The target is signal peptidase I from Streptosporangiaceae: MTGWIFTVLGGALTLSAVYVRRRFVAVTIEGESMAPTFTGGERVLVRRRGVARLRRGDVVVVRWKPPPDVNGEEHEGHKLLVKRVTAVAGDPIPADVAPAADRPARSPVPDGAFIVRGDNAAISLDSRTCGLFGADNLLGIMIRRLA

The starting design is a 94-residue minibinder: DPDYFIAARLVLLVKIIEKYKENRKDYEEQGYDVFKLALDKLKSAYESLKSSKLYKEEELEKAFEKFKKVVKEFFEKKEPPDLEKELKKLLKKR

In silico complex, binder last:
Amino acid sequence: MTGWIFTVLGGALTLSAVYVRRRFVAVTIEGESMAPTFTGGERVLVRRRGVARLRRGDVVVVRWKPPPDVNGEEHEGHKLLVKRVTAVAGDPIPADVAPAADRPARSPVPDGAFIVRGDNAAISLDSRTCGLFGADNLLGIMIRRLA
Amino acid sequence: DPDYFIAARLVLLVKIIEKYKENRKDYEEQGYDVFKLALDKLKSAYESLKSSKLYKEEELEKAFEKFKKVVKEFFEKKEPPDLEKELKKLLKKR
């Protein structure tokens, strides 16, 4: 009888741990694209969030797959980028994002898409180069610093 | 991999500059200076490469100044240079 109770409790703890792991992730900031807000080596806690709930000003983590290089060679893997949401669905696409987004300047950001920029505008690799981001790119929103 | 990330950024930069020229009339009718927008993006890529400290600053600045001239010719010349070809030459010299 007691052994059966520990088996059920162990199952509940396992499911709870999986649930938490699916909703939260720690990410280490790389580079200086978010300076002075964040510097390289800082760790942040990221919570999963749907694109429809993003607001301008949110700090997000996105996955970005770079294009093939100049020789047409495709590289595997994604780059994690920590950036600030500056436009959401319905907002006008800025002229410095429009060519990367492959859309006319001032046309609306499509549903399910968003625009990000690094706080360090001089060096940041963001939507001005990468274009629009969507649900498949979004890991989540930063909710706190860890170190 | 920083070399991969840098190469990808530069490929996208070339495509973006080409789109600014392709749509120049539309941008300029809206009050944008496409040459300035293109130079701003080139400068941002240069500053990012400089901050990475992966390259000698003198060599990086020479490459930046060379490519800036290529971009200027791209916007000004009747038979403009091929930006992708010029980028490939620049990356090869490293």

Binder helix 1 runs from target W64, P66, P67 and H75, past L125 and T129, to a short target helix around P99. Binder helix 2 meets the target loop around A122 and I123. All structures and binding outcomes here are computational predictions rather than measurements. Each design mutates the working design, meaning the best binder so far.

## Design 1

Problem: What does L12A, in binder helix 1, do to the starting design?

Solution: It is expected to reduce affinity greatly. Binder L12 nestles against target W64, P67 and T129, and with alanine the binder can no longer be placed reliably. A methyl group is probably too small to fill this largely nonpolar patch. The mutation is dropped.

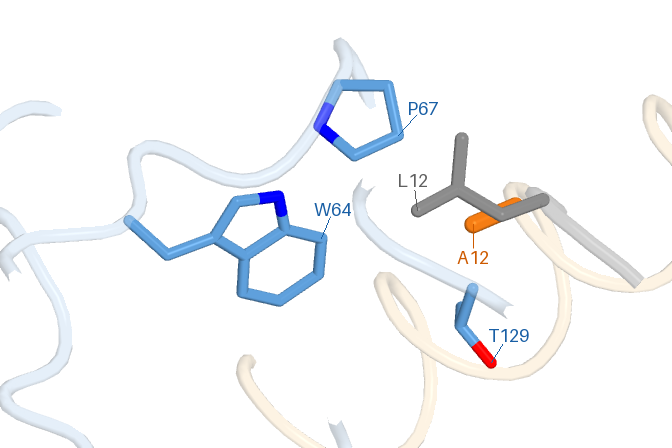
L12A beside target W64, P67 and T129, with the old side chain gray, the new one orange and target residues blue. Here and below, any dashes link polar atoms that lie close in one sampled model; the text follows the consensus of the predictions, so the two can differ.

## Design 2

Problem: A8S/S44D puts a hydroxyl on helix 1 and a negative charge on helix 2. How does it fare?

Solution: It is far inferior by the score and is discarded. Binder S8 still rests on target P67 and adds a hydrogen bond to its backbone. Binder D44 trades a hydrogen bond to the target A122 backbone for a salt bridge with R128, and binder Q30 loses its backbone bond to target R106. The new polar contacts may not repay the cost of shedding water, though neither mutation is tested alone.

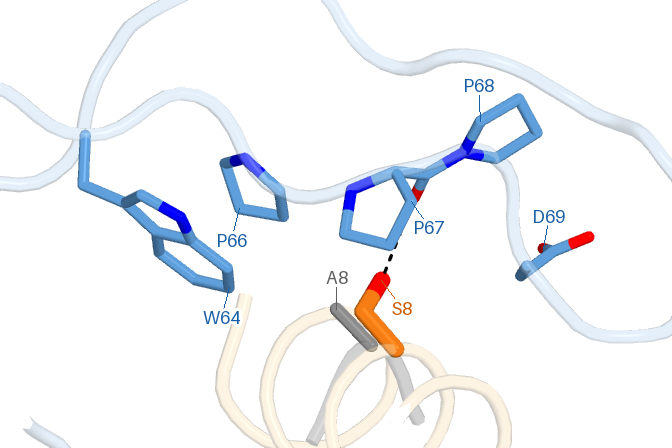
A8S beside target W64 and P66 through D69.

## Design 3

Problem: Y20F removes one hydroxyl from helix 1. What follows?

Solution: A large drop in affinity is expected, so Y20 stays. The ring still lies against target P99, but the hydrogen bond to the target A95 backbone disappears, as does binder Q30's backbone bond to target R106. The hydroxyl seems to help position this end of the helix.

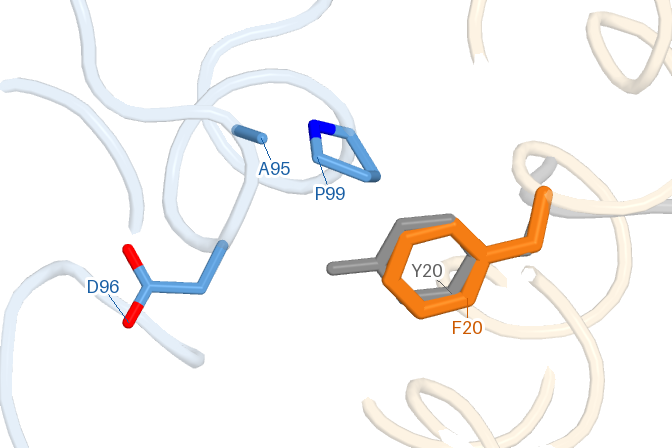
Y20F beside target A95, D96 and P99.

## Design 4

Problem: What is the effect of Y27F/L91Y, in helices 1 and 4?

Solution: The pair is far inferior by the score and is set aside. Beforehand, binder Y27 touches target A95, while binder L91 has no consistent partner. The variant gives no dependable binding arrangement, so contacts cannot show which mutation is responsible.

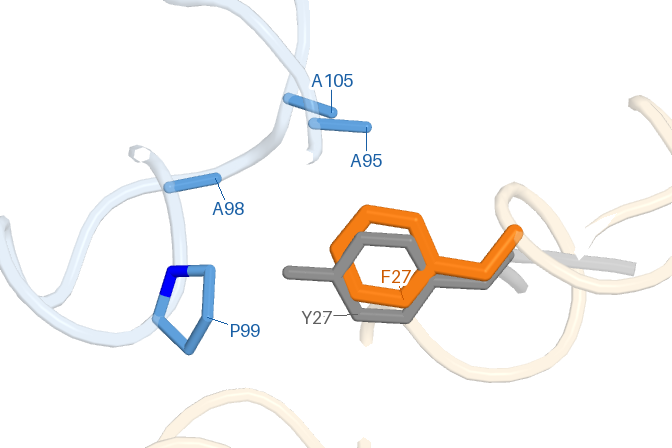
Y27F, overlaid on the earlier design's pose, beside target A95, A98, P99 and A105.

## Design 5

Problem: Y32L/L91W shrinks a loop residue and enlarges one in helix 4. What results?

Solution: This is expected to reduce affinity sharply, and the working design stands. Binder L32 keeps touching target A95 but cannot make tyrosine's hydrogen bond to R106. The bonds from binder Y20 to target A95 and from the binder Q30 backbone to target R106 also go. Binder W91 reaches target V70, apparently too little compensation.

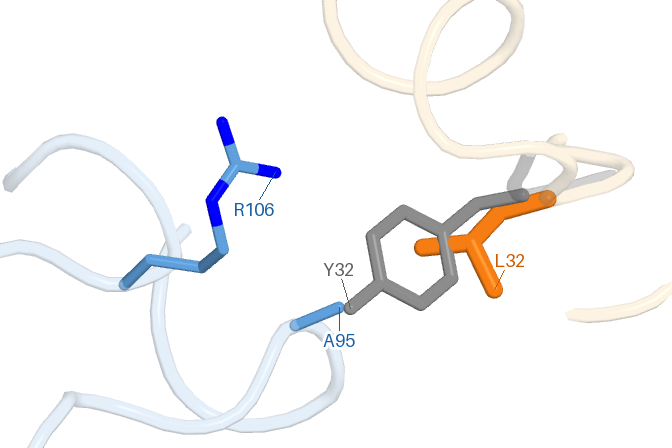
Y32L beside target A95 and R106.

## Design 6

Problem: How does Y4V, near the beginning of helix 1, compare?

Solution: It is inferior by the score and is not kept. Valine still touches target P66 and H75 but lacks tyrosine's hydrogen bond to the P66 backbone. It also offers less surface than an aromatic ring, a plausible reason for the decline.

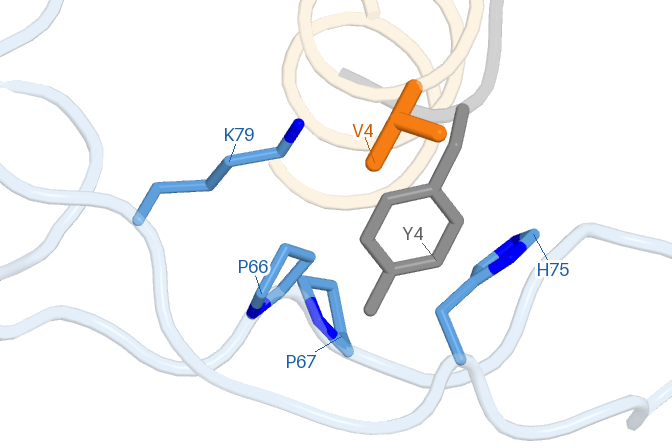
Y4V beside target P66, P67, H75 and K79.

## Design 7

Problem: How does Y4W, at the same position, compare?

Solution: It is expected to enhance affinity and joins the working design. Tryptophan also gives up the hydrogen bond, but it spreads beyond target P66 and H75 to W64, K79 and L125. Binder A8 and V11 gain contact with target W64 and P67 respectively, while binder F5 leaves target K79. Broad coverage seems to matter more here than the hydrogen bond.

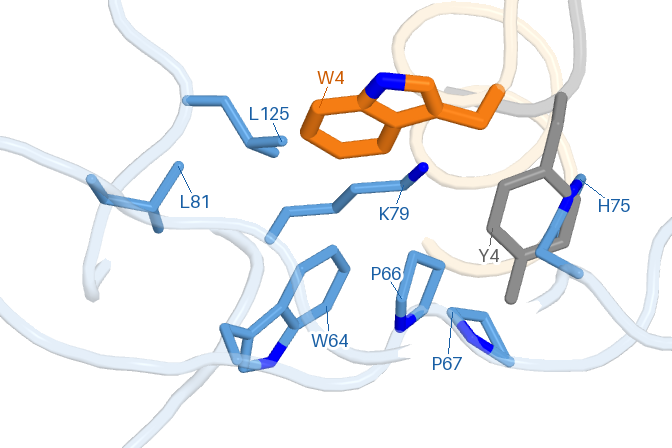
Y4W beside target W64, P66, H75, K79 and L125.

## Design 8

Problem: E47K/K88F reverses a charge in helix 2 and removes one in helix 4. What happens?

Solution: By the score it is far inferior, and it is dropped. Binder K47 settles against target A122, which glutamate only grazes, and binder F88 meets target V70 as lysine does. However, binder W4 loses target W64 and L125, and binder A8 also loses W64. That loosening may explain the result, but it cannot be traced to either mutation.

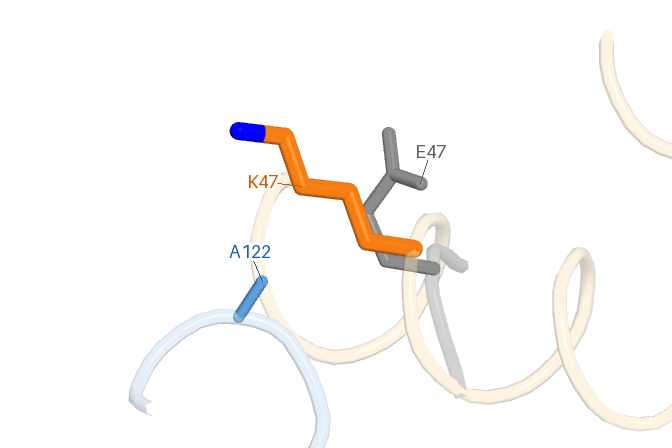
E47K beside target A122.

## Design 9

Problem: What comes of S48E/K88Y, also in helices 2 and 4?

Solution: The pair is expected to reduce affinity greatly and is rejected. In the working design, binder S48 hydrogen-bonds to the target I123 backbone and binder K88 lies against target V70. The variant has no reliable placement. Glutamate may crowd the target loop, or tyrosine may fit poorly near V70.

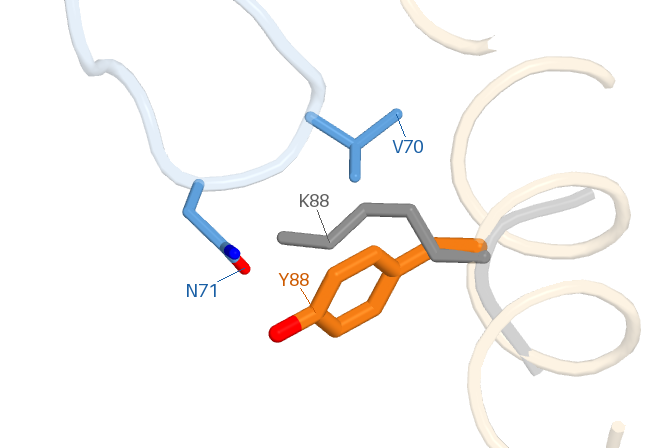
K88Y beside target V70 and N71.

## Design 10

Problem: W4F/Y27F places phenylalanine toward both ends of helix 1. How does it do?

Solution: It is far inferior by the score, so W4 and Y27 remain. Binder W4 spans the target patch around W64, and binder Y27 covers target A95, A98 and A105. With both replaced, the predicted complex is too uncertain to read. The smaller ring at position 4 could contribute, and the similar result in design 4 casts suspicion on Y27F without isolating it.

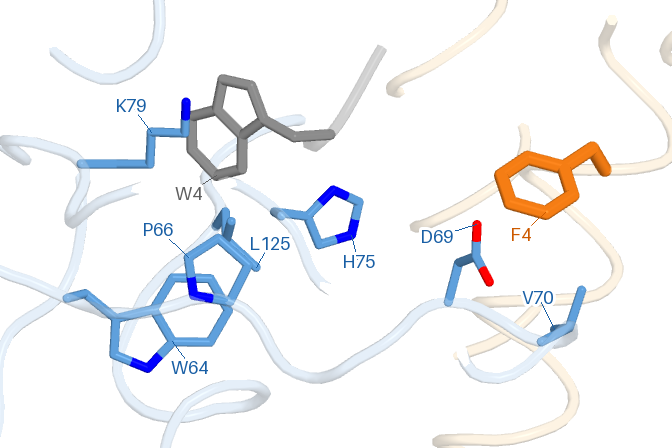
W4F, overlaid on the earlier design's pose, beside target W64, P66, H75, K79 and L125.

## Design 11

Problem: W4Q/K88F puts an amide in helix 1 and a ring in helix 4. What is the outcome?

Solution: Much lower affinity is expected, and neither mutation is kept. Binder Q4 merely brushes target H75, and binder A8 and V11 lose target W64 and P67. Binder F88 preserves the contact with target V70. Losing the indole's packing is a likely cause, although K88F may contribute.

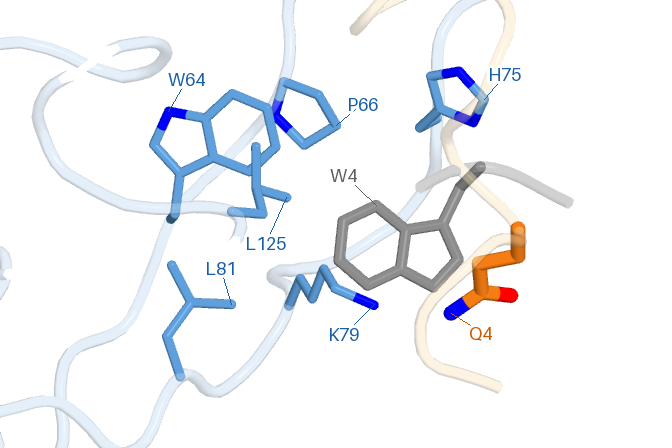
W4Q beside target W64, P66, H75, K79 and L125.

## Design 12

Problem: What does A7S/E47M, in helices 1 and 2, do?

Solution: It is superior by the score and becomes the working design. Binder position 7 exchanges packing against target D69 for a hydrogen bond to H75, and binder L91 gains target V70. Binder M47, like glutamate, only skims target A122 and I123. The new bond or the removal of a charge could account for the gain.

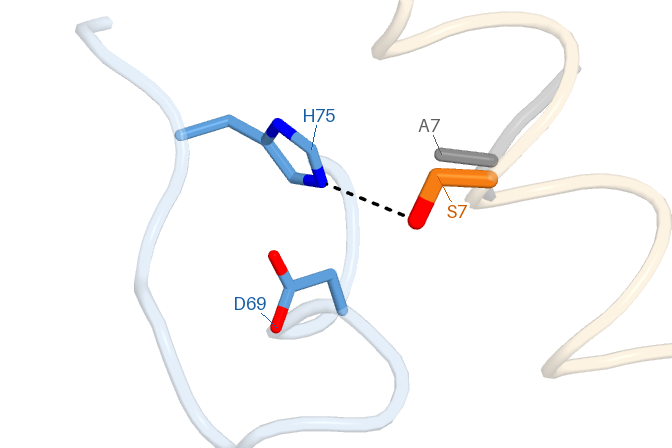
A7S beside target D69 and H75.

## Design 13

Problem: W4Q/R9S gives helix 1 two neutral polar residues. What follows?

Solution: This is expected to reduce affinity substantially and is discarded. Binder Q4 holds only target H75, through packing and a backbone hydrogen bond. Binder R9 bonds to the target S124 backbone and lies along L125, whereas serine hardly reaches the surface. Both replacements seem too small for their sites.

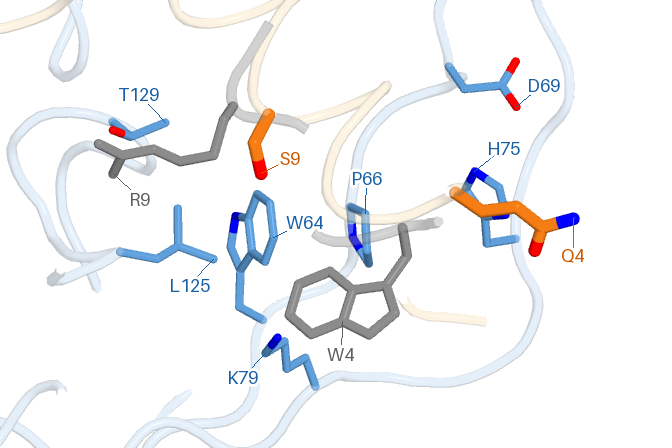
W4Q/R9S beside target W64, P66, H75, K79, L125 and T129.

## Design 14

Problem: How does F5Y/L87Y, with new tyrosines in helices 1 and 4, fare?

Solution: It proves far inferior by the score, leaving the working design unchanged. Binder positions 5 and 87 still touch target L125 and V70 respectively, and neither hydroxyl gains a bond to the target. Binder S7 loses its hydrogen bond to target H75, but the contacts do not readily explain so large a decline.

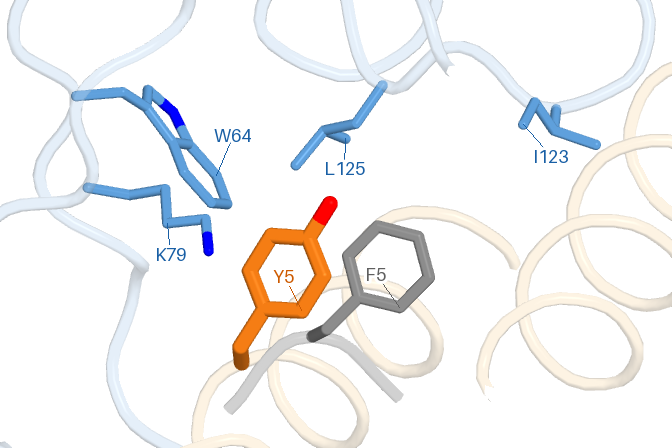
F5Y beside target W64, K79, I123 and L125.

## Design 15

Problem: F5W/S44N enlarges a side chain in each of helices 1 and 2. What results?

Solution: Enhanced affinity is expected, and both mutations are carried forward. Binder S44 by now scarcely reaches target A122, whereas N44 hydrogen-bonds to the backbone of target A121, A122 and S124. An amide can both donate and accept, which suits an exposed loop backbone. Binder W5 has less contact with target L125 than phenylalanine, and binder S7 loses its bond to target H75. S44N is therefore the likelier contributor, though it is not tested alone.

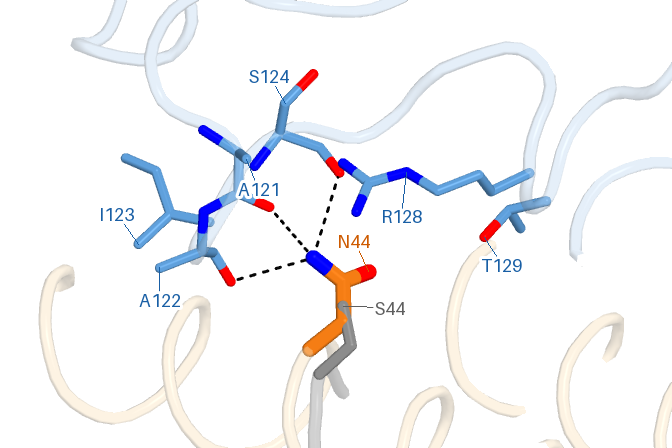
S44N beside target A121 through S124, R128 and T129.

## Design 16

Problem: What is the effect of I16T/N44A, in helices 1 and 2?

Solution: The variant is far inferior by the score and is dropped. Binder I16 covers target P99, A100 and T129, while the smaller, more polar threonine retains only P99. Binder A44 cannot make asparagine's hydrogen bonds and just grazes target A122. Either loss could matter.

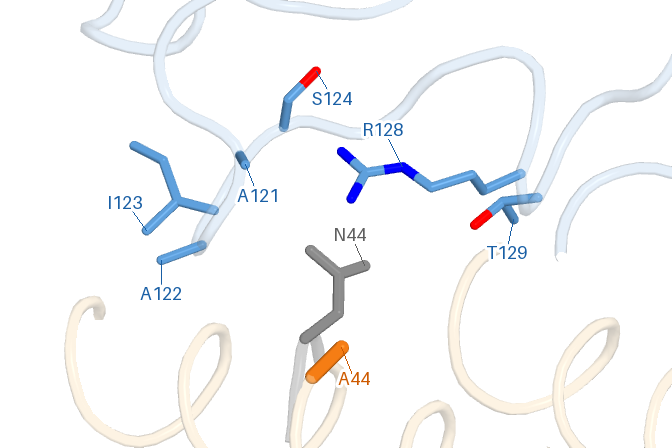
N44A beside target A121 through S124, R128 and T129.

## Design 17

Problem: R9K/S51D swaps basic residues in helix 1 and adds an acid to helix 2. How does it compare?

Solution: Predicted affinity is essentially unchanged, and the working design stays. Like arginine, binder K9 bonds to the backbone of target I123 and S124 and rests on L125. Binder position 51 remains at the fringe of target I123. A long, positively charged donor appears sufficient at position 9.

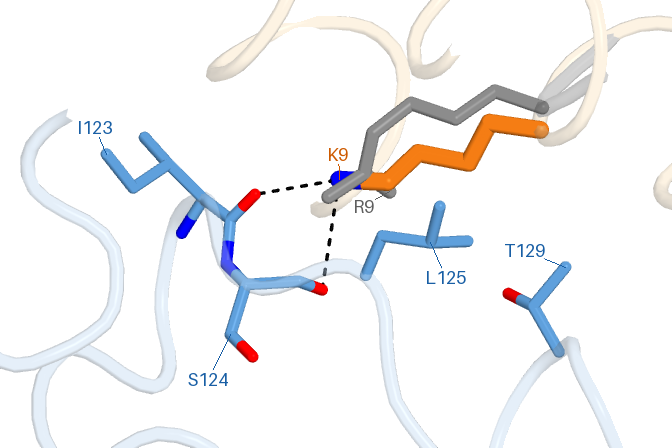
R9K beside target I123, S124, L125 and T129.

## Design 18

Problem: What comes of L12F/N44T, in helices 1 and 2?

Solution: It is expected to reduce affinity greatly and is not adopted. Binder T44 touches target I123 but loses the hydrogen bonds to the loop. Binder F12 keeps leucine's partners, yet binder I16 loses target A100 and T129, perhaps because the bulkier ring shifts the helix. The two effects cannot be separated.

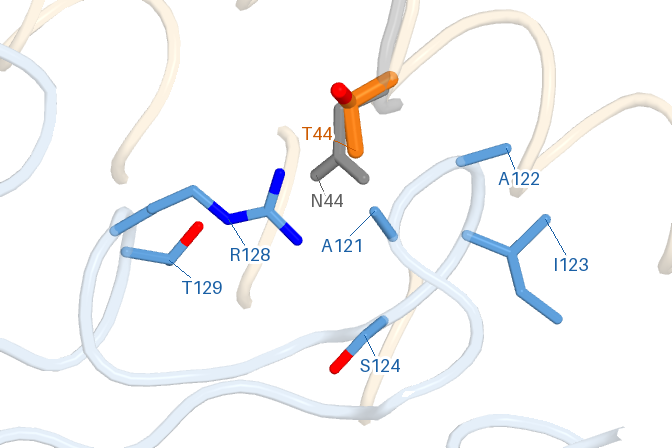
N44T beside target A121 through S124, R128 and T129.

## The final design

The best overall is design 15, which carries Y4W/F5W/A7S/S44N/E47M and is far superior to the start by the score: DPDWWISARLVLLVKIIEKYKENRKDYEEQGYDVFKLALDKLKNAYMSLKSSKLYKEEELEKAFEKFKKVVKEFFEKKEPPDLEKELKKLLKKR

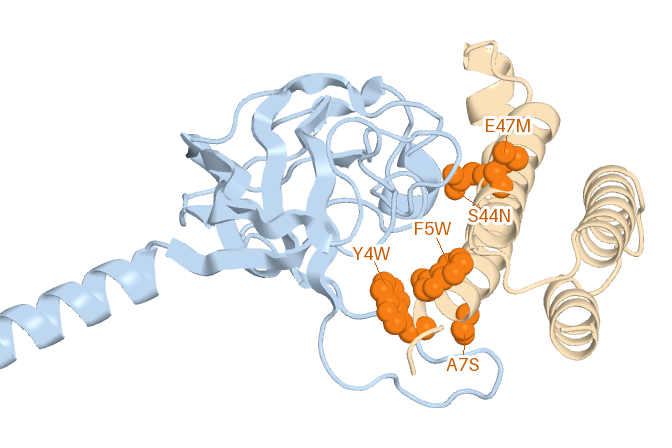
The whole final complex, with the target pale blue, the binder pale orange and side chains that differ from the start as orange spheres.

The predictions favor close nonpolar packing along binder helix 1: tryptophan at position 4 across target W64, P66, H75, K79 and L125, and leucine at 12 against target W64, P67 and T129. They also favor tyrosine at 20, whose hydroxyl reaches the target A95 backbone. Single mutations support these three choices.

Paired mutations suggest, less firmly, a preference for bonding to the backbone of target A121 through S124, using binder asparagine at 44, arginine or lysine at 9, and serine at 48. They likewise favor keeping binder I16 against target P99, and binder Y27 and Y32 around target A95.

The predictions disfavor shrinking binder positions 4 and 12 or removing the Y20 hydroxyl. Designs with acids at binder 44 or 48, or aromatic rings at 87, 88 or 91, also fare poorly, although each carries a second mutation that may be responsible.